# Changes to a nanobody against immunity protein Imm1

Target, immunity protein Imm1 from Eubacteriales: MLVCANNGNFPANDKDELKTALNAACGEIWLGEGTDSYPCMAILCCEDGASINYFESEGGTAYVSIGDKTRHGTIDVNIDGEVYQLSRGQIVPEEKILEIAEAFMNEMKLPECVEWEKI

Starting nanobody, numbered sequentially along the chain: QVQLQESGGGLVQAGDSLRLSCAASGRNSNRLRYGWFRQAPGKEREFVAASAHAIIYADSVKGRFTISRNNAKNTVYLQMNSLKPEDTAVYYCVATRFVFPRDGTDESGYHYWGQGTQVTVSS

A model of the two together, with the target as the first chain:
């Protein structure tokens, strides 16, 4: 699997490589078998975790992570110089990011360790 | 970083067909999800079609308009059949890479906008 980011493409073939790759990745972060392959995930990092998008196919079914549903409002994040407004309820904590990414690396399908909203 | 360029607008007669194209370029432009909006003179901008996670059409264009894409060319199309004078508008290609808790009909869910192409349908 590749962790594709603004500062490079990082191979991730086990949990230790994945953790190293996610720690190194900056900006717009994509996980997949290639730079334009599907399924893929986007990791939208913020101060207290991330919102995660999952895409089944190009232009097809997409999912957004469900974190703590009791959190309301939005948070602004800067991703590669652009500001995005994320729902706080979508944000999963940092330890969950690695768990979700590892499940995706191993199975190349929608991770079951987190809830998803189909978009 | 992402640029969208529409083409294919023009002047046509009622009942004619027209095909709009939108070519995308820039970083990660192969990961885009697309839509079309339009704005008639003196009116609010309105949703036309989306090819995000599902294909959705505004009720006013269902059965007449078809959104499609060529993934190899990073290009999206709007095929417009049975055109009516009320279809006269500037048509905007729109795109985003990420999904947010908004449906594909909300213009705030699209971060990239083309400059627009004029479609004029005369009686």
């Amino acid at each position: 699997m590749l962790v594709c980011a603004n500062n490079g493409n990082f191979p991730a073939n086990d949990k230790d490589e994945l953790k190293t790759a996610l720690n190194a990745a900056c900006g717009e972060i994509w996980l997949g078998e290639g730079t334009d392959s599907y399924p893929c995930m986007a990791i939208l990092c913020c101060e207290d975790g991330a919102s995660i998008n999952y895409f089944e196919s190009e232009g097809g079914t997409a999912y957004v992570s469900i974190g703590d549903k009791t959190r309301h409002g939005t948070i602004d994040v800067n991703i590669d110089g652009e500001v995005y407004q994320l729902s706080r309820g979508q944000i999963v904590p940092e330890e969950k990011i690695l768990e979700i990414a590892e499940a995706f690396m191993n199975e190349m399908k929608l991770p079951e360790c987190v809830e998803w909203e189909k978009i | 970083q992402v640029q969208l360029q529409e083409s294919g607008g023009g002047l046509v007669q009622a009942g004619d067909s027209l095909r709009l194209s939108c070519a995308a370029s820039g970083r990660n432009s192969n990961r885009l999800r697309y839509g079309w909006f339009r704005q008639a003179p003196g009116k609010e901008r309105e949703f036309v079609a989306a090819s995000a996670h599902a294909i959705i059409y505004a009720d006013s264009v269902k059965g007449r308009f078809t959104i499609s894409r060529n993934n190899a060319k990073n290009t999206v199309y709007l095929q417009m059949n049975s055109l009516k004078p009320e279809d006269t508008a500037v048509y905007y290609c729109v795109a985003t890479r990420f999904v947010f808790p908004r449906d594909g009909t909300d213009e705030s869910g699209y971060h990239y906008w083309g400059q627009g192409t004029q479609v004029t349908v005369s009686s």

All structures and binding changes described here were computed predictions, not laboratory measurements.

1. The first mutant carried His111→Asn in the binder's CDR3, where the histidine lay against target Tyr84. The change likely made the nanobody a tighter binder than the starting design, and this mutant became the parent, the design on which further changes were made. Asn111 still touched Tyr84, and binder Phe100 gained contact with target Leu44. The smaller side chain may have let the loop settle more closely.

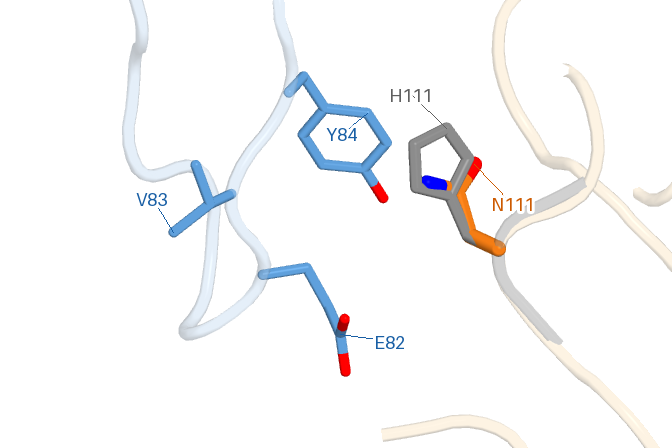
His111→Asn is shown with the old side chain in gray, the new one in orange, and target Glu82, Val83 and Tyr84 in blue. The close-ups each come from a single predicted structure, whose polar contacts are dashed; the discussion ignores those that don't recur across predictions.

2. His53→Ser/Phe100→Thr/Arg102→Tyr altered CDR2 and CDR3. His53 had rested on target Ile119 and Phe100 on target Leu44, Tyr84 and Leu86, while Arg102 grazed target Gln85. The predicted effect was a large improvement in binding, and this became the parent. Ser53 hydrogen-bonded to the target backbone at Ala62 and Ile119, and Tyr102 lay against Gln85 and hydrogen-bonded to it. Thr100 only brushed Gln85. The new polar contacts may have outweighed the lost aromatic packing, although no single change could be credited.

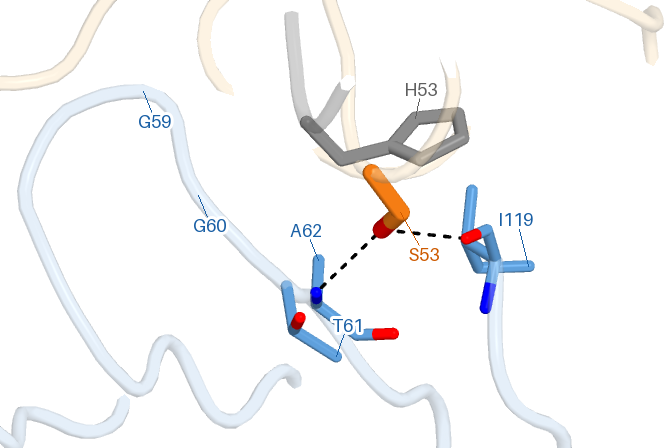
His53→Ser is shown with target Gly59, Gly60, Thr61, Ala62 and Ile119.

3. Arg27→His replaced a CDR1 residue that leaned on target Asn6. With this change, binding would probably be about the same, so the parent was kept. His27 made only glancing contact with target Asn6 and Glu28, which suggested that the arginine's packing had contributed little.

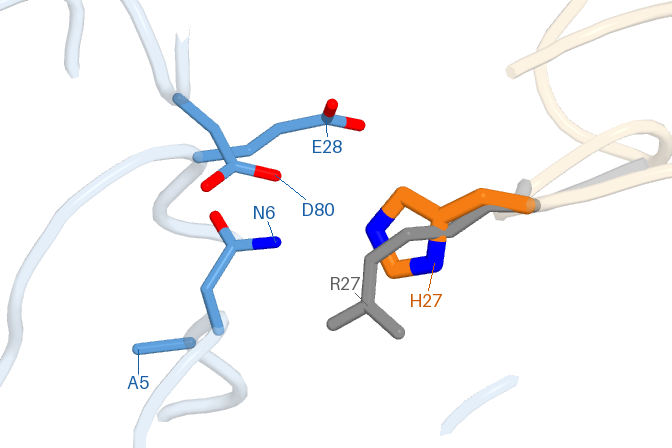
Arg27→His is shown with target Ala5, Asn6, Glu28 and Asp80.

4. Arg31→Lys changed a CDR1 residue that touched target Trp30 and Cys40 and hydrogen-bonded to the backbone of target Thr35. When it was introduced, the modelled complex was about as tight as before, and the parent stayed. Lys31 lost Cys40 but kept the other interactions. Lysine likewise has a long carbon stem ending in a charged hydrogen-bond donor, which probably let it do much the same job.

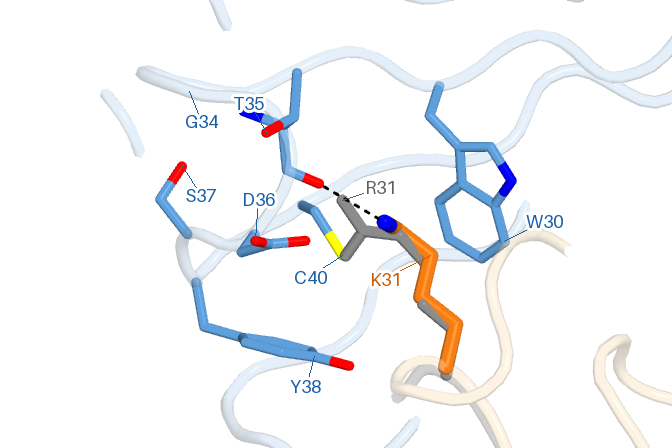
Arg31→Lys is shown with target residues including Trp30, Thr35 and Cys40.

5. Arg33→Ile/Phe98→Ile/Pro101→Met spanned CDR1 and CDR3. Arg33 had skimmed target Phe55 and Ile119, and Pro101 had rested on target Thr74, Gln85 and Leu86. Phe98 had sat in a largely hydrophobic patch formed by target Glu28, Trp30, Ala42, Leu44, Ile79 and Tyr84. Predicted affinity turned out lower than the parent's, and the mutant was dropped. Ile33 settled against Phe55, but Ile98 no longer reached Ile79, Met101 lost Leu86, and binder Asn28 and Asn30 lost hydrogen bonds. Poorer coverage of the patch was one plausible cause among several.

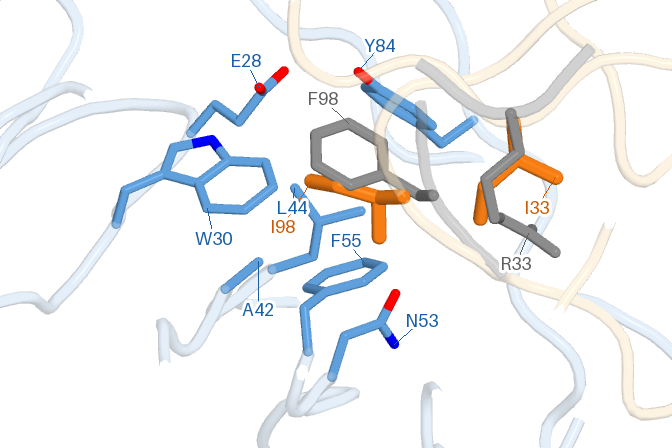
Phe98→Ile/Arg33→Ile is shown with target residues including Trp30, Leu44, Phe55 and Tyr84.

6. Arg27→Trp/Ser53→Phe/Phe98→Arg replaced the residues that met, respectively, target Asn6, the target backbone at Ala62 and Ile119, and the hydrophobic patch. The mutant was predicted to engage the target far less strongly than the parent did, and was discarded. It could not be placed reliably, so its contacts were unknown. A charge in the patch or a bulky ring at position 53 could each have been costly.

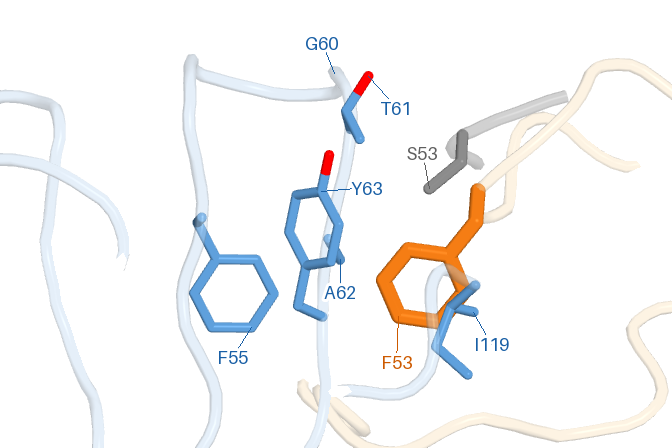
Ser53→Phe is shown with the mutant laid onto the parent's pose, near target Phe55, Ala62, Tyr63 and Ile119.

7. Phe98→Ser changed only the CDR3 residue nestled among target Trp30, Leu44, Ile79, Tyr84 and their neighbors. It likely made the nanobody a far looser binder than the parent, which was retained. No dependable binding arrangement emerged. This single change showed how much position 98 mattered, presumably because a small polar side chain could not cover the nonpolar surface that the ring had buried.

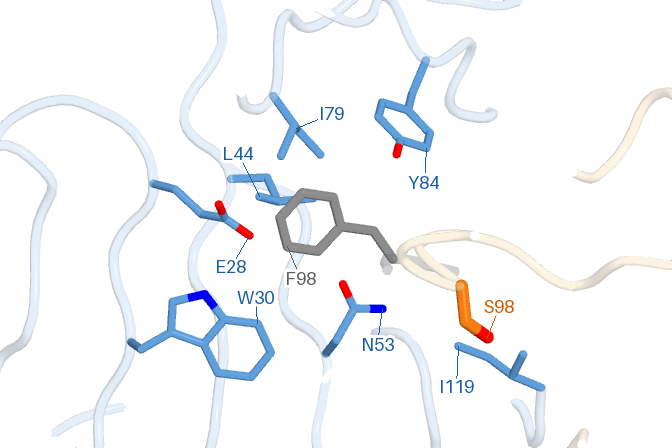
Phe98→Ser is shown with target residues including Trp30, Leu44, Ile79 and Tyr84.

8. Pro101→Ala altered the CDR3 residue lying on target Thr74, Gln85 and Leu86. Its computed effect was to improve binding, and the mutant became the parent. Ala101 formed a backbone-to-backbone hydrogen bond with Gln85 and touched target Leu86 and Ser87. Binder Thr100 gained packing with target Tyr84 and a backbone hydrogen bond to target Gln90. Binder Asn111 bonded to the backbone of target Val83, although binder Tyr112 lost its bonds to target Glu82 and Tyr84. Proline restricts the backbone and lacks an amide hydrogen, so alanine may have let the loop pair with the target strand. Small size may also have mattered, since Met101 had made no such bond in mutant 5.

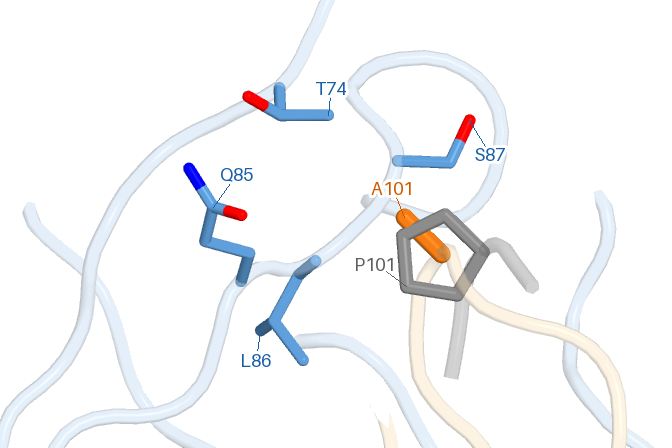
Pro101→Ala is shown with target Thr74, Gln85, Leu86 and Ser87.

9. Arg27→Trp/Thr100→Asn/Asn111→Leu came next. Arg27 had touched target Asn6, while Thr100 and Asn111 both lay against target Tyr84 and bonded to target Gln90 and Val83, respectively. With these changes, binding would probably be severely compromised, so the parent stood. The mutant's placement was too uncertain to explain why. Leucine cannot make side-chain hydrogen bonds, but its share of the loss could not be separated from the others.

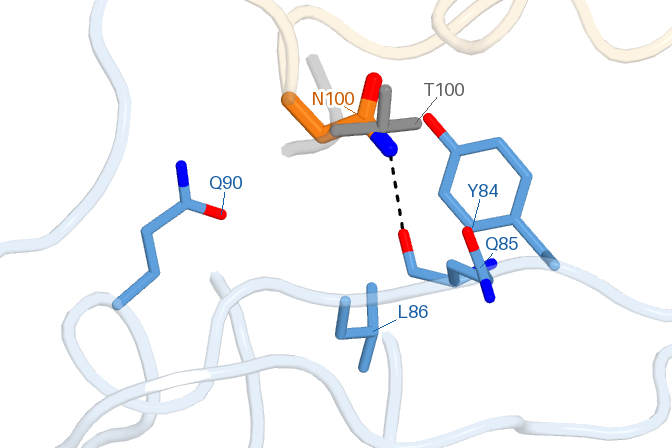
Thr100→Asn is shown with target Tyr84, Gln85, Leu86 and Gln90.

10. Val99→Phe/Thr100→Arg/Ala101→Pro rewrote a stretch of CDR3. Val99 had touched target Asn53, Val64 and Ile119, with a backbone hydrogen bond to Asn53, while Thr100 and Ala101 ran along target Tyr84 to Ser87 and Gln90. Once these changes were introduced, the modelled complex was far weaker than the parent's, and they were not kept. Phe99 retained only Ile119. Arg100 occupied the surface around target Thr74 and Gln85 to Ser87, and Pro101 moved to target Val64 and Glu117, without the backbone bond to Gln85. The loop appeared to have slipped out of register.

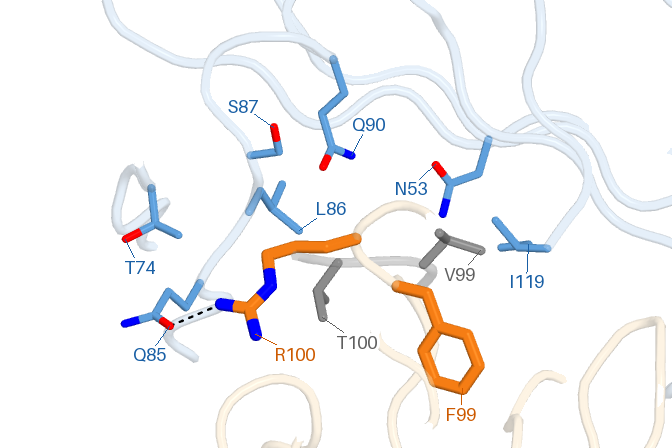
Val99→Phe/Thr100→Arg is shown with target residues including Asn53, Gln85, Leu86 and Ile119.

11. Asn30→Pro replaced a CDR1 residue whose backbone hydrogen-bonded to target Tyr38. Computed affinity came out lower, and the parent was kept. Pro30 lost that bond and merely grazed target Asp36, Tyr38 and Glu58. Proline's missing amide hydrogen or its rigidity was the likely reason.

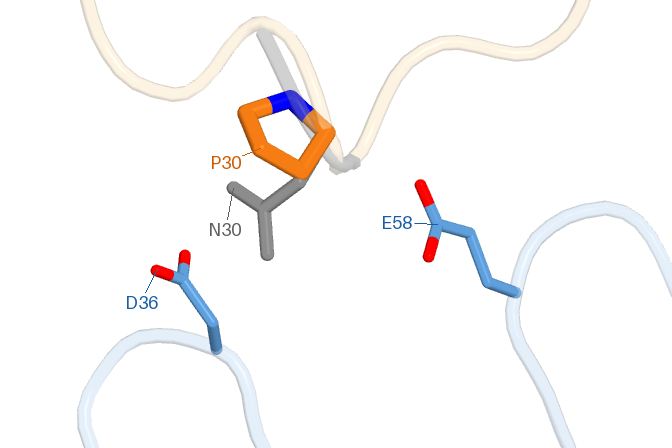
Asn30→Pro is shown with target Asp36 and Glu58.

12. Val99→Ile enlarged the side chain facing target Asn53, Val64 and Ile119. The mutant was predicted to engage the target about as strongly as the parent did, and did not replace it. Ile99 preserved valine's interactions and also reached target Tyr63. The site apparently had room for another carbon, but the extra contact brought no clear benefit.

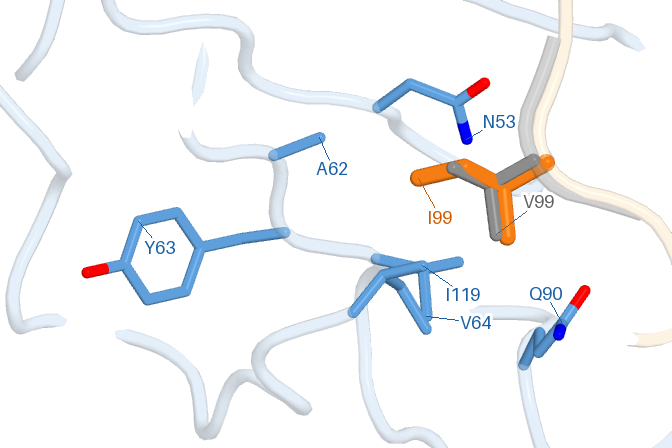
Val99→Ile is shown with target residues including Asn53, Tyr63, Val64 and Ile119.

13. Val99→Thr put a hydroxyl in place of a methyl group at the same site, beside target Asn53, Val64 and Ile119. This likely made the nanobody a looser binder, and the parent stayed. Thr99 kept the backbone bond to Asn53 but no longer packed against it, and binder Ser53 lost its packing with Ile119. Because threonine and valine are similar in shape, the result suggested a preference for nonpolar character.

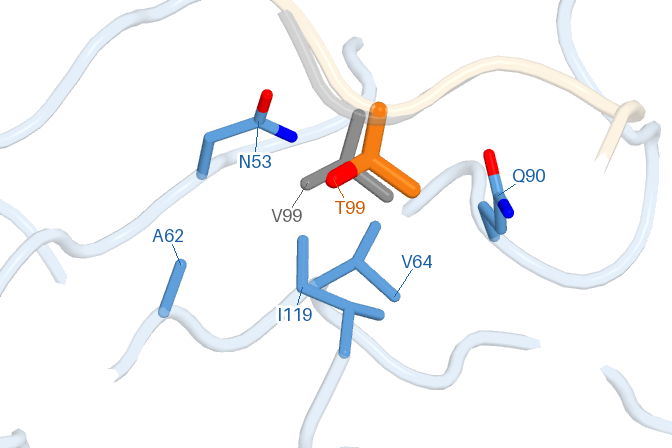
Val99→Thr is shown with target residues including Asn53, Val64 and Ile119.

14. Arg31→Ile/Ser53→His/Tyr102→Leu involved all three CDRs. In this parent, Arg31 lay against target Trp30, Asp36 and Cys40 and bonded to the target backbone at Thr35 and Ser37. Ser53 bonded to target Ala62 and Ile119, and Tyr102 to target Gln85. The predicted effect was reduced binding, so the mutant was set aside. Ile31 found no lasting contact, His53 rested on target Lys118, and Leu102 scarcely reached Gln85. Each position had lost hydrogen bonding, and any of them might have contributed.

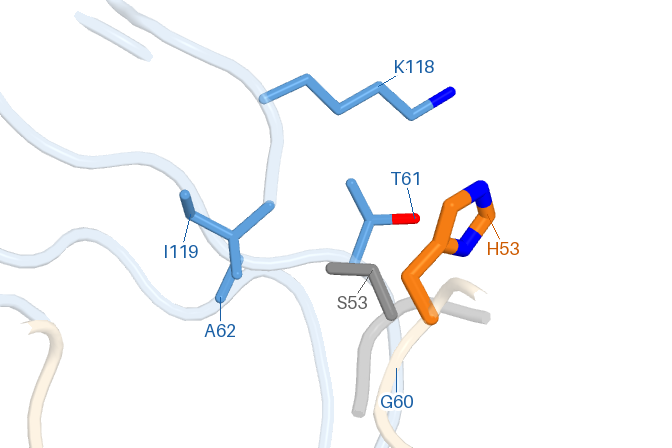
Ser53→His is shown with target residues including Ala62, Lys118 and Ile119.

15. Arg33→Pro/Ala52→Gly/Thr96→Ser changed one residue in each CDR. All had touched the target only lightly: Arg33 at Phe55, Gly60, Ala62 and Ile119, Ala52 at Gly59 and Gly60, and Thr96 at Tyr84. Binding would probably be greatly impaired by these changes, and the parent remained. No trustworthy complex emerged, and the faint original contacts did not explain the loss. Proline and glycine may have disturbed the backbone supporting the loops.

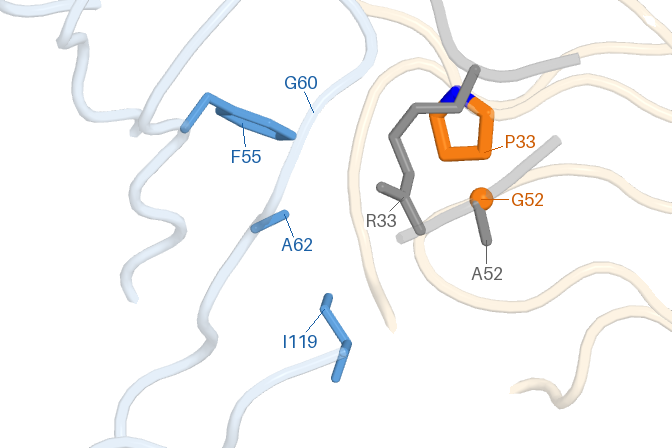
Arg33→Pro/Ala52→Gly is shown with target Phe55, Gly60, Ala62 and Ile119.

16. Arg31→Leu changed only the arginine that met target Trp30, Cys40 and the Thr35 to Ser37 loop. With leucine introduced, the predicted complex was weaker, and the parent was retained. Leu31 held no consistent contact, binder Ser53 lost its bond to target Ala62, and binder Thr100 came off target Tyr84. Taken with the lysine and isoleucine mutants, this suggested that position 31 needed reach and a charged, hydrogen-bonding tip.

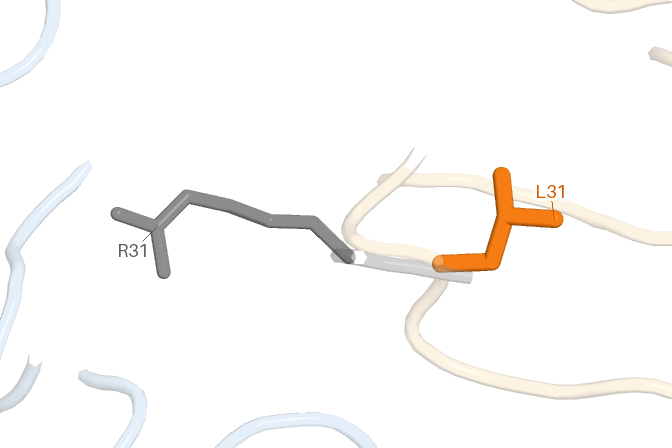
Arg31→Leu is shown with the parent laid onto the mutant's pose and no target residue close enough to draw.

17. Arg33→Phe/Ser53→Asn/Tyr102→His replaced a residue that skimmed the target around Phe55, one that bonded to target Ala62 and Ile119, and one that lay on and bonded to target Gln85. Predicted affinity turned out far lower than the parent's, and the changes were dropped. Phe33 rested on Phe55 and Ala62, Asn53 touched Ile119 without serine's hydrogen bonds, and His102 kept the bond to Gln85 but not the packing. Binder Thr100 also lost its bond to target Gln90, and binder Ala101 its contact with target Leu86. These scattered losses may have outweighed the added aromatic contact.

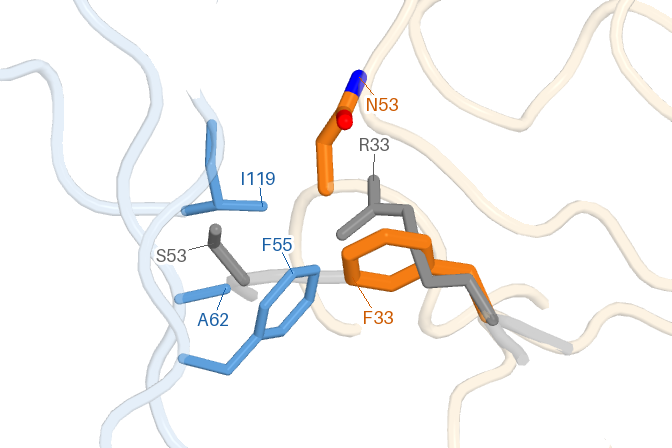
Ser53→Asn/Arg33→Phe is shown with the parent laid onto the mutant's pose, near target Phe55, Ala62 and Ile119.

The best design was mutant 8, which carried His53→Ser/Phe100→Thr/Pro101→Ala/Arg102→Tyr/His111→Asn. It was predicted to bind far better than the starting nanobody, with a confidently modelled interface.

Final sequence: QVQLQESGGGLVQAGDSLRLSCAASGRNSNRLRYGWFRQAPGKEREFVAASASAIIYADSVKGRFTISRNNAKNTVYLQMNSLKPEDTAVYYCVATRFVTAYDGTDESGYNYWGQGTQVTVSS

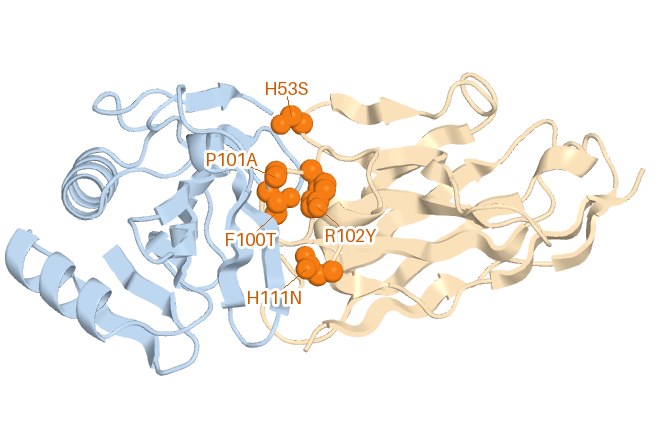
The final complex is shown with the target in pale blue, the binder in pale orange, and side chains that differ from the start as orange spheres.

Overall, the predictions favored a hydrophobic center surrounded by hydrogen bonds, many involving backbone atoms. In the binder's CDR3, that meant Phe98 on the patch around target Trp30, Leu44 and Tyr84, nonpolar valine or isoleucine at 99, alanine at 101 pairing with the backbone of target Gln85, and asparagine at 111 beside target Val83 and Tyr84. In CDR1, they favored a long, positively charged residue at 31 and a backbone free to hydrogen-bond at 30, while position 27 tolerated histidine. Binder Ser53, Thr100 and Tyr102 were favored as a group, with their individual contributions unresolved. Binder Arg69 and Arg97 formed salt bridges with target Glu58 and Glu28, respectively, but were never varied.

The predictions disfavored a small polar residue at binder position 98, threonine at 99, leucine at 31, and proline at 30 or 101. Larger residues at 53 and replacements of Arg33 also accompanied weaker predicted binding, although only in combination with other changes.